Engineer: What is the target, and where does the binder sit on it?

Analyst: It is a Paracoccus protein, or one domain of it, from the family of blue-light sensors that use FAD. The site takes in a helix, neighbouring strands and a connecting loop. Every structure and outcome we discuss is computed, and none comes from an experiment.

Engineer: Here is the target: MQLTRLVYASHHGGTSEEALRDIFDRSCSNNEKDGITGLLIAGEEDFLQLLEGGRTEVAECMMRIMKDDRHQRIRILLAGETGSRLFSEWSMRCMTTAQIRRKSRIATG

The starting binder is this nanobody: DVQLVESGGGLVQPGGSLRLSCAASESTLSLYNMAWYRQGPGEQRELVAVIFDTDFIAYADSVKGRFTISRDNAKNMVYLLMSNLRPEDTAVYYCNRRNGDPWGQGTQVTVSS

The two are predicted to dock like this:
């Protein structure tokens, strides 16, 4: 089975934690239904997302992202085919950079 | 900013075909996320097709199987080939990157018997 892996960055220009939670919840719900796995990271003004799934489902996901005004200046950083998932145990993992920094400090101790 | 100019619209009968063109004014045009939009009478502008790279193309459900987006990097052009046109495809068509670029004038497509 051939999977598509796509990494993109986009600009949200800063958003509240409440709006971020809504974006994370919608991303997880939609991608679970479509068999898309990956990672969504929210920085202060930008998103970074990795998507893995069928070519059609990933393309449809990108259509939704292009329609969402909270994803401006979308840039594809990586696109290709793969035989296996990096995130096979999760439908979509969503994190903020603050959450990543806290975990990193604890782990590097 | 990059200026984008749409062309190729016109009057066509149902079932007909048209090819729309999107030309950039400068060679700095980003080709990673070019998209076609359309706005029908009294309607909101809607996304029709997007091309991210040569392998990643997506279409709105309403045009799948009838429209083909493509690009020619040597000519700095993006195209929309529209086939089997229907009256509901009547709209002003725009190309845009959603990258802060201003919207162009668009090109009118009218599908009428």
């Amino acid at each position: 089975m051939q999977l598509t892996r796509l990494v993109y960055a986009s600009h949200h220009g800063g958003t509240s934690e409440e709006a971020l939670r809504d974006i994370f919840d919608r991303s997880c719900s939609n991608n679970e239904k479509d068999g898309i796995t990956g990672l969504l990271i929210a920085g202060e003004e930008d998103f970074l997302q990795l998507l893995e799934g069928g070519r059609t489902e990933v393309a449809e996901c990108m259509m939704r992202i292009m329609k969402d005004d909270r994803h401006q200046r979308i840039r594809i950083l990586l696109a290709g085919e793969t035989g296996s998932r990096l995130f096979s145990e999760w439908s979509m993992r969503c994190m903020t950079t603050a959450q990543i920094r806290r975990k990193s400090r604890i782990a590097t101790g | 900013d990059v200026q984008l100019v749409e062309s190729g619209g016109g009057l066509v009968q149902p079932g007909g075909s048209l090819r729309l063109s999107c030309a950039a004014s400068e060679s700095t045009l980003s080709l990673y996320n070019m998209a076609w939009y359309r706005q029908g009478p009294g309607e909101q502008r809607e996304l029709v097709a997007v091309i991210f790279d040569t392998d990643f193309i997506a279409y709105a459900d309403s045009v799948k199987g009838r429209f083909t987006i493509s690009r020619d990097n040597a000519k700095n052009m993006v195209y929309l080939l529209m086939s089997n046109l229907r009256p509901e495809d009547t709209a002003v068509y725009y190309c845009n990157r959603r990258n802060g670029d201003p919207w162009g004038q668009g090109t009118q497509v009218t599908v009428s018997s």

Numbering runs sequentially along each chain, without an antibody scheme. How do the two meet?

Analyst: The binder's Leu47, Val50, Phe52 and Ala58 cover a largely hydrophobic patch that includes the target's Ala59, Met62, Met63, Met66 and Ile76. Nearby, binder Phe56 rests against target Thr4, Leu6 and Val58. In CDR3, Arg98 forms a salt bridge with target Asp69. Target Glu60 pairs with the binder's Lys64 but also lies near the like charge of its Asp61.

Engineer: Take the starting design as the current lead. What does Asn33Glu in CDR1 do?

Analyst: Predicted affinity falls. Asn33 only grazes the target's Met66 and Ile74, and with glutamate the binder has no reliable placement. A charge near those nonpolar side chains may be a burden, at least in this background.

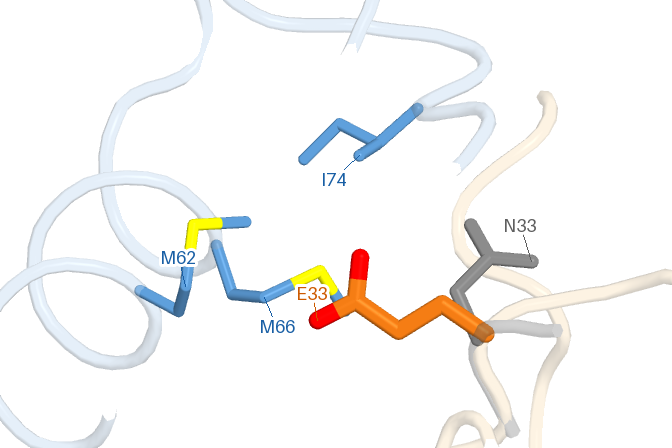
Asn33Glu is overlaid on the earlier pose near Met62, Met66 and Ile74, with the old side chain gray, the new one orange and target residues blue. In every panel, a dashed line is a polar contact in that particular model; only those that persist from model to model count as bonds in the text.

Engineer: And Asp53Ile/Phe56Gln, both in CDR2?

Analyst: The modelled interface deteriorates, and the pose becomes uncertain. Asp53 has no stable partner to lose, whereas Phe56 covers target Leu6 and Val58. Replacing that ring with a polar amide plausibly costs packing, but the mutations cannot be judged separately.

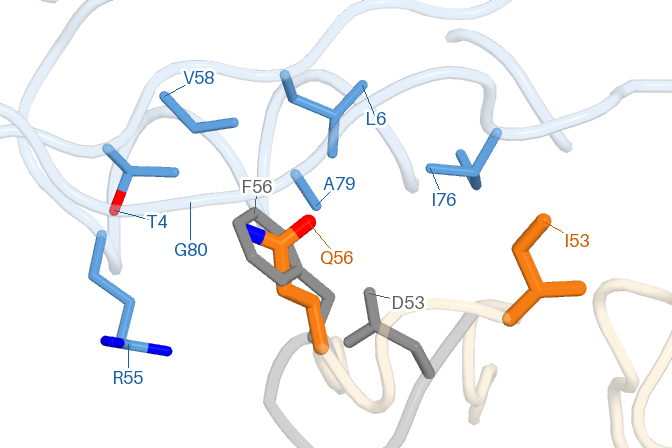
Asp53Ile/Phe56Gln is overlaid on the earlier pose near target Thr4, Leu6, Val58 and Ile76.

Engineer: What about Ile57Val/Asn99Phe, spanning CDR2 and CDR3?

Analyst: The pair is predicted to be harmful. In the lead, Ile57 brushes target Ala59 and Asn99 lies against target Arg73. The variant settles into no dependable arrangement, so the contacts cannot say which mutation matters.

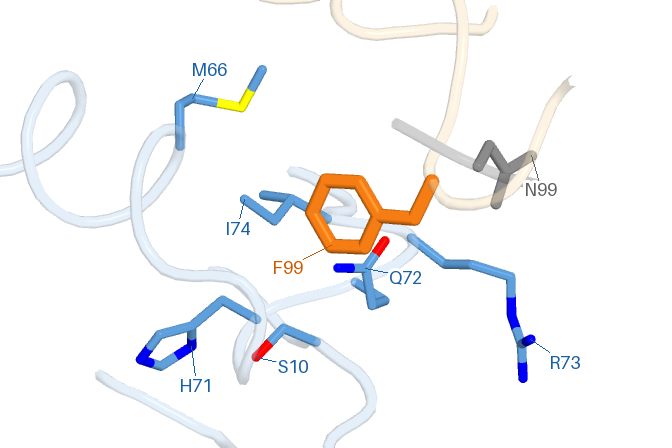
Asn99Phe is overlaid on the earlier pose beside target His71, Gln72 and Arg73.

Engineer: How does Ala58Ile in CDR2 fare?

Analyst: It lowers predicted affinity. The alanine methyl fits against Ala59 and Met63 on the target helix, and with isoleucine the docking is unclear. A branched side chain may be too bulky for such a close approach.

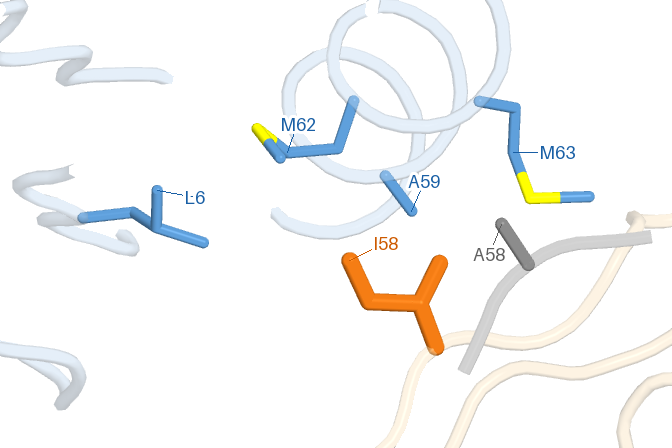
Ala58Ile is shown with target Ala59, Met62 and Met63.

Engineer: And Ala58Ser?

Analyst: That is also predicted to be harmful, with no trustworthy pose. Serine is nearly alanine's size, so bulk cannot be the whole story. Its hydroxyl probably gives up water without finding a good partner on that nonpolar patch.

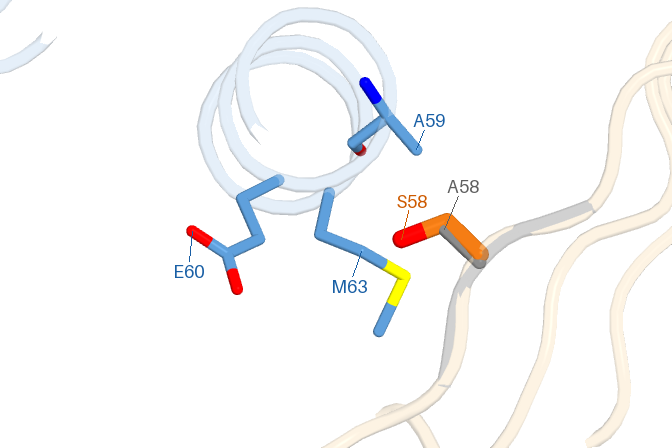
Ala58Ser is overlaid on the earlier pose near target Ala59, Glu60 and Met63.

Engineer: What happens with Ala58Asn/Tyr59Asn?

Analyst: The modelled interface deteriorates and the binder's position is left unresolved. Asparagine is both larger and more polar than alanine, so it could suit position 58 poorly. The binder's Tyr59 only skims target Met63, but its replacement may contribute too.

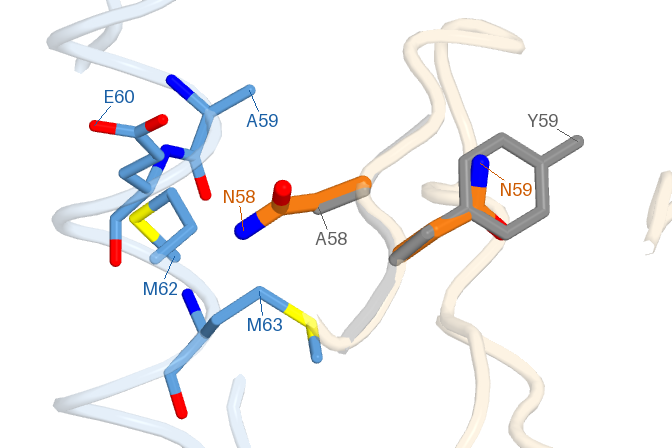
Ala58Asn/Tyr59Asn is overlaid on the earlier pose beside target Ala59, Met62 and Met63.

Engineer: How about Tyr32Phe/Phe52Leu, in CDR1 and CDR2?

Analyst: Predicted affinity drops. Tyr32 makes no lasting contact, while Phe52 lies among the target's Met62, Met66 and Ile76. The variant has no convincing pose. Leucine may not replace the broad ring surface that methionines pack well against, though neither mutation is isolated.

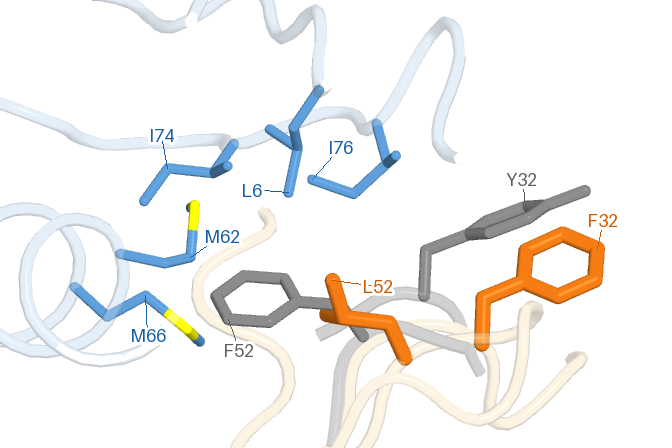
Tyr32Phe/Phe52Leu is shown with target Met62, Met66, Ile74 and Ile76.

Engineer: What does Ala58Met give?

Analyst: A fall in predicted affinity, again without a settled pose. Even a flexible hydrophobic chain fails to stand in for alanine against target Ala59 and Met63. Taken together, the variants here suggest a spot that needs something both small and nonpolar.

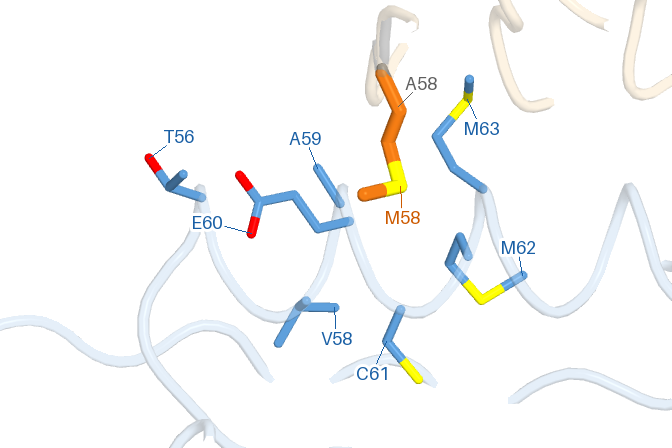
Ala58Met is overlaid on the earlier pose near target Ala59, Met62 and Met63.

Engineer: What about Asp53Asn?

Analyst: The modelled interface improves, and this variant becomes the current lead. Where aspartate has no steady partner, asparagine hydrogen-bonds to the backbone of target Ile76. The likely reason is that the amide keeps much the same shape, sheds the charge and can donate a hydrogen bond, which a carboxylate cannot.

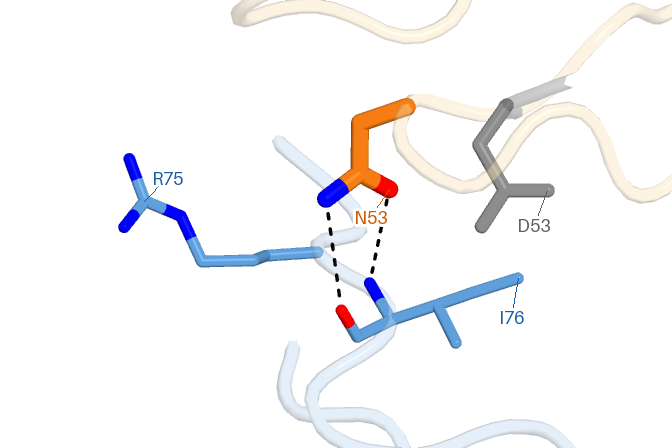
Asp53Asn is shown beside target Arg75 and Ile76, with the old binder overlaid on the new pose.

Engineer: On that lead, what does Phe56His do?

Analyst: Predicted affinity falls sharply. Phe56 now sits against target Leu6, Val58 and Ala59, and with histidine the binder cannot be placed with confidence. The smaller, more polar ring seems a poor match for this hydrophobic surface, which would also fit the earlier glutamine variant.

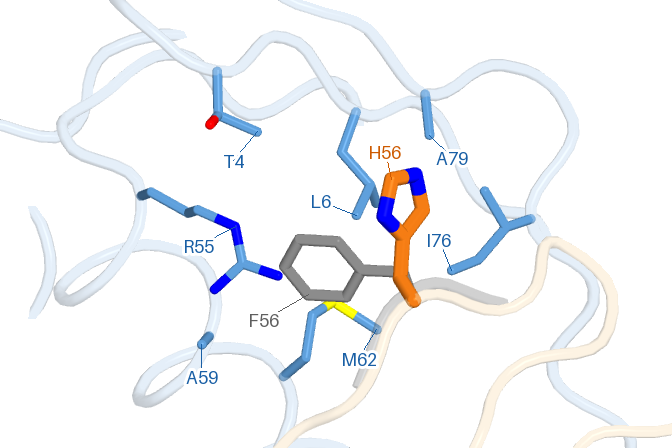
Phe56His is overlaid on the earlier pose near target Leu6, Ala59, Met62 and Ile76.

Engineer: And Asn53Phe?

Analyst: It is predicted to be very harmful, leaving no clear binding mode. A phenyl ring cannot make asparagine's hydrogen bond to the target's Ile76 backbone, and it may also crowd the strand.

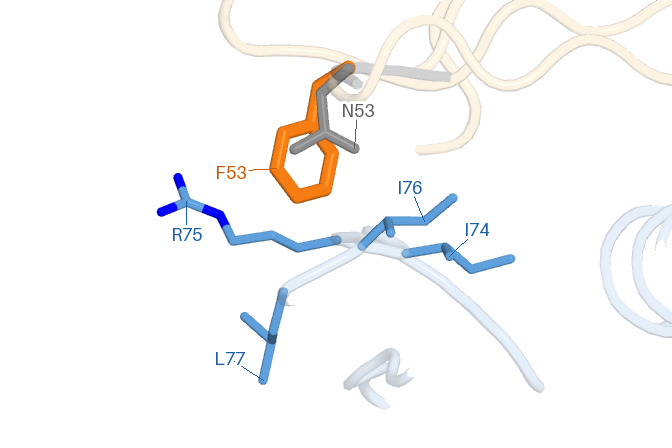
Asn53Phe is overlaid on the earlier pose along target Ile74, Arg75, Ile76 and Leu77.

Engineer: How does Asn33Asp turn out?

Analyst: The modelled interface deteriorates severely. In this lead, Asn33 hydrogen-bonds to the backbone of target Ile74, and the aspartate variant has no reliable pose. Aspartate probably holds a negative charge just where the amide donates its hydrogen bond.

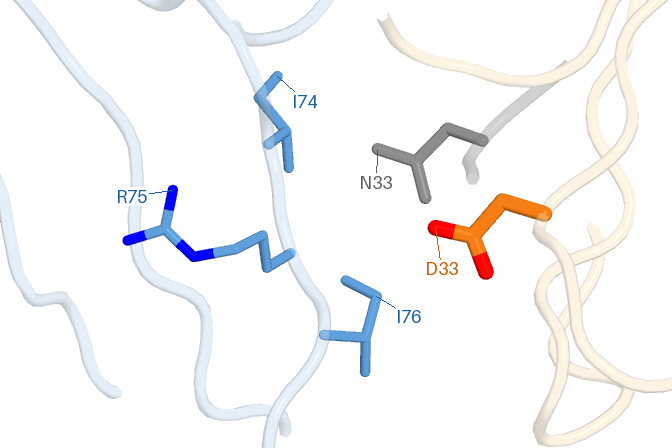
Asn33Asp is shown with target Ile74, Arg75 and Ile76.

Engineer: What about Arg98Lys in CDR3?

Analyst: Predicted affinity rises, so it joins Asp53Asn in the current lead. Like arginine, lysine lies against target Met66 and hydrogen-bonds to the backbone of Met66 and Asp68. It adds a bond to the His71 backbone, while the Asp69 salt bridge and a main-chain bond to Arg73 disappear. Its compact ammonium group may fit better among the carbonyls where the helix ends, enough to outweigh those losses.

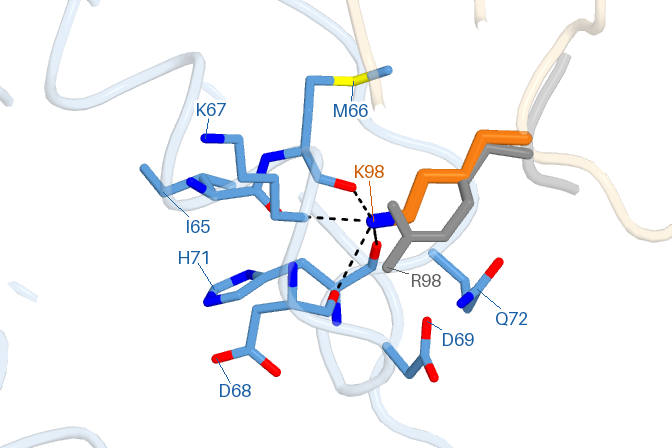
Arg98Lys is shown with target Met66, Asp68, Asp69 and His71.

Engineer: And Thr54Asn/Tyr59Lys in CDR2?

Analyst: The pair is predicted to be helpful, and both mutations are carried into the current lead. Binder position 54 rests on target Ile76 before and after, and position 59 stays in only glancing contact with Met63. These contacts do not explain the gain, and neither mutation can take the credit alone.

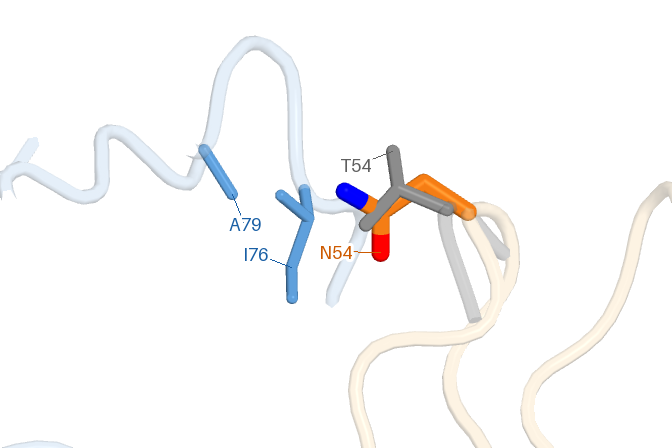
Thr54Asn is shown beside target Ile76 and Ala79.

Engineer: What does Asn33Glu/Ile57Pro do there?

Analyst: The modelled interface deteriorates, and the lead stands. Glu33 lies against target Met66 instead of bonding to the Ile74 backbone, and the binder's Tyr32 gains contact with Arg73. Ile57's main-chain hydrogen bond to target Arg55 is lost, with proline merely brushing Ala59. Proline has no backbone NH and restricts the chain's shape, but either mutation could be responsible.

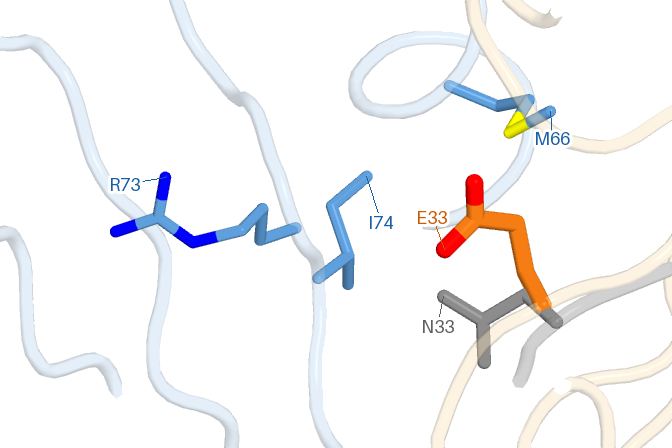
Asn33Glu is shown with target Met66, Arg73 and Ile74.

Engineer: How does Asn53Ile fare?

Analyst: Predicted affinity drops steeply, and the pose is no longer well defined. Asn53 nestles against target Arg75 and Ile76 while bonding to the Ile76 backbone. Isoleucine is similar in size but cannot supply that bond. With the aspartate and phenylalanine results, this points to a need for a neutral hydrogen-bond donor.

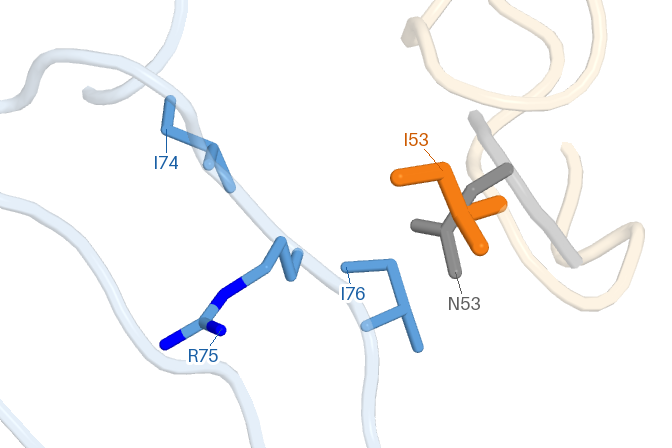
Asn53Ile is shown beside target Ile74, Arg75 and Ile76.

Engineer: And Asn99Gly?

Analyst: It is predicted to be harmless, with no real gain, so the lead keeps asparagine. By now Asn99 only grazes target Arg73, and glycine is just as marginal against Gln72. This side chain appears to contribute little.

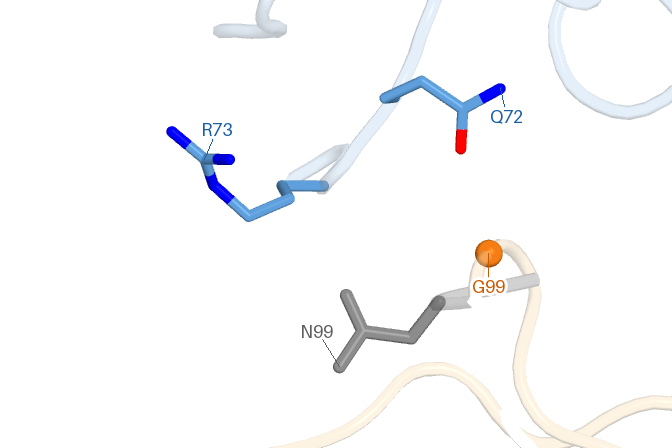
Asn99Gly is shown near target Gln72 and Arg73.

Engineer: What about Asn33Glu alone on this lead?

Analyst: Predicted affinity is about unchanged, and the mutation is not adopted. Glu33 again trades the Ile74 backbone bond for contact with target Met66, and Tyr32 meets target Arg73. The binder's Lys98 loses a bond this lead makes to the Ile65 backbone, but gains a salt bridge with Asp69 and contact with Ile74. Those changes may offset one another.

Since the same mutation is harmful in the starting design, its effect evidently depends on the background. The result also points to proline, alone or in combination, as the likely problem in Asn33Glu/Ile57Pro.

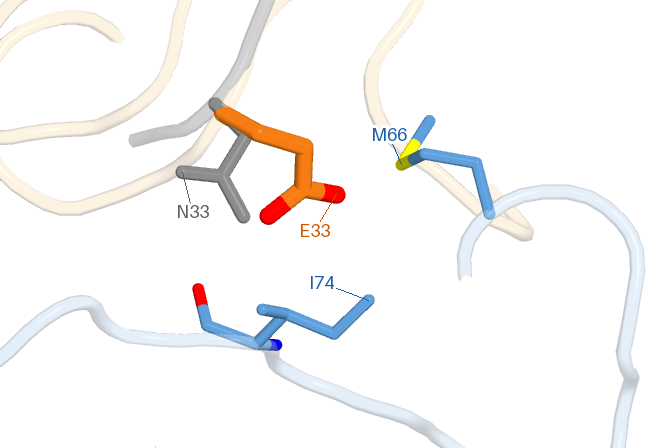
Asn33Glu is shown beside target Met66 and Ile74.

Engineer: Which design is best overall?

Analyst: The one carrying Asp53Asn/Thr54Asn/Tyr59Lys/Arg98Lys. Its modelled interface improves greatly on the start, although confidence in that interface is only moderate.

Its sequence is: DVQLVESGGGLVQPGGSLRLSCAASESTLSLYNMAWYRQGPGEQRELVAVIFNNDFIAKADSVKGRFTISRDNAKNMVYLLMSNLRPEDTAVYYCNRKNGDPWGQGTQVTVSS

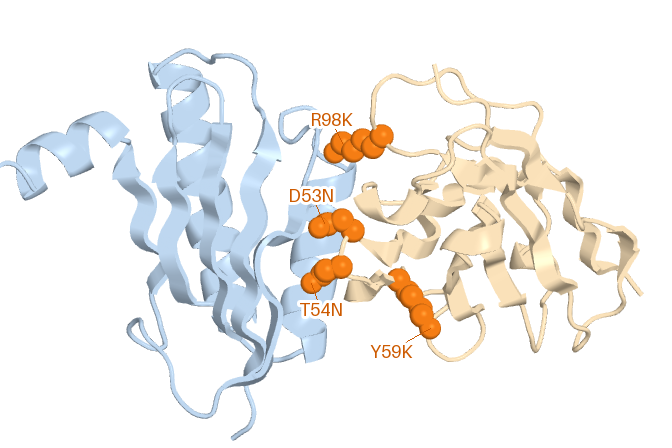
The final complex is shown with the target pale blue, the binder pale orange and side chains that differ from the start as orange spheres.

Engineer: So what does this target want from a binder?

Analyst: The predictions favor a hydrophobic centre with well-placed hydrogen bonds to the target's backbone around it. The binder's Leu47, Val50 and Phe52 cover the methionine-rich helix face, Phe56 supplies a nonpolar ring near target Leu6 and Met62, and position 58 does best as a small, nonpolar alanine.

At the edges, they favor asparagine at binder position 53 for the Ile76 backbone, and lysine at 98 for the end of the helix. Asn33 bonds to the Ile74 backbone, though glutamate is tolerated there in the best design. Asn54 and Lys59 are supported only as a pair, and position 99 can do without a side chain.

The changes they disfavor are added bulk or polarity at 58, polar replacements for Phe56, hydrophobic or acidic residues at 53, aspartate at 33 and, less certainly, proline at 57 and leucine at 52.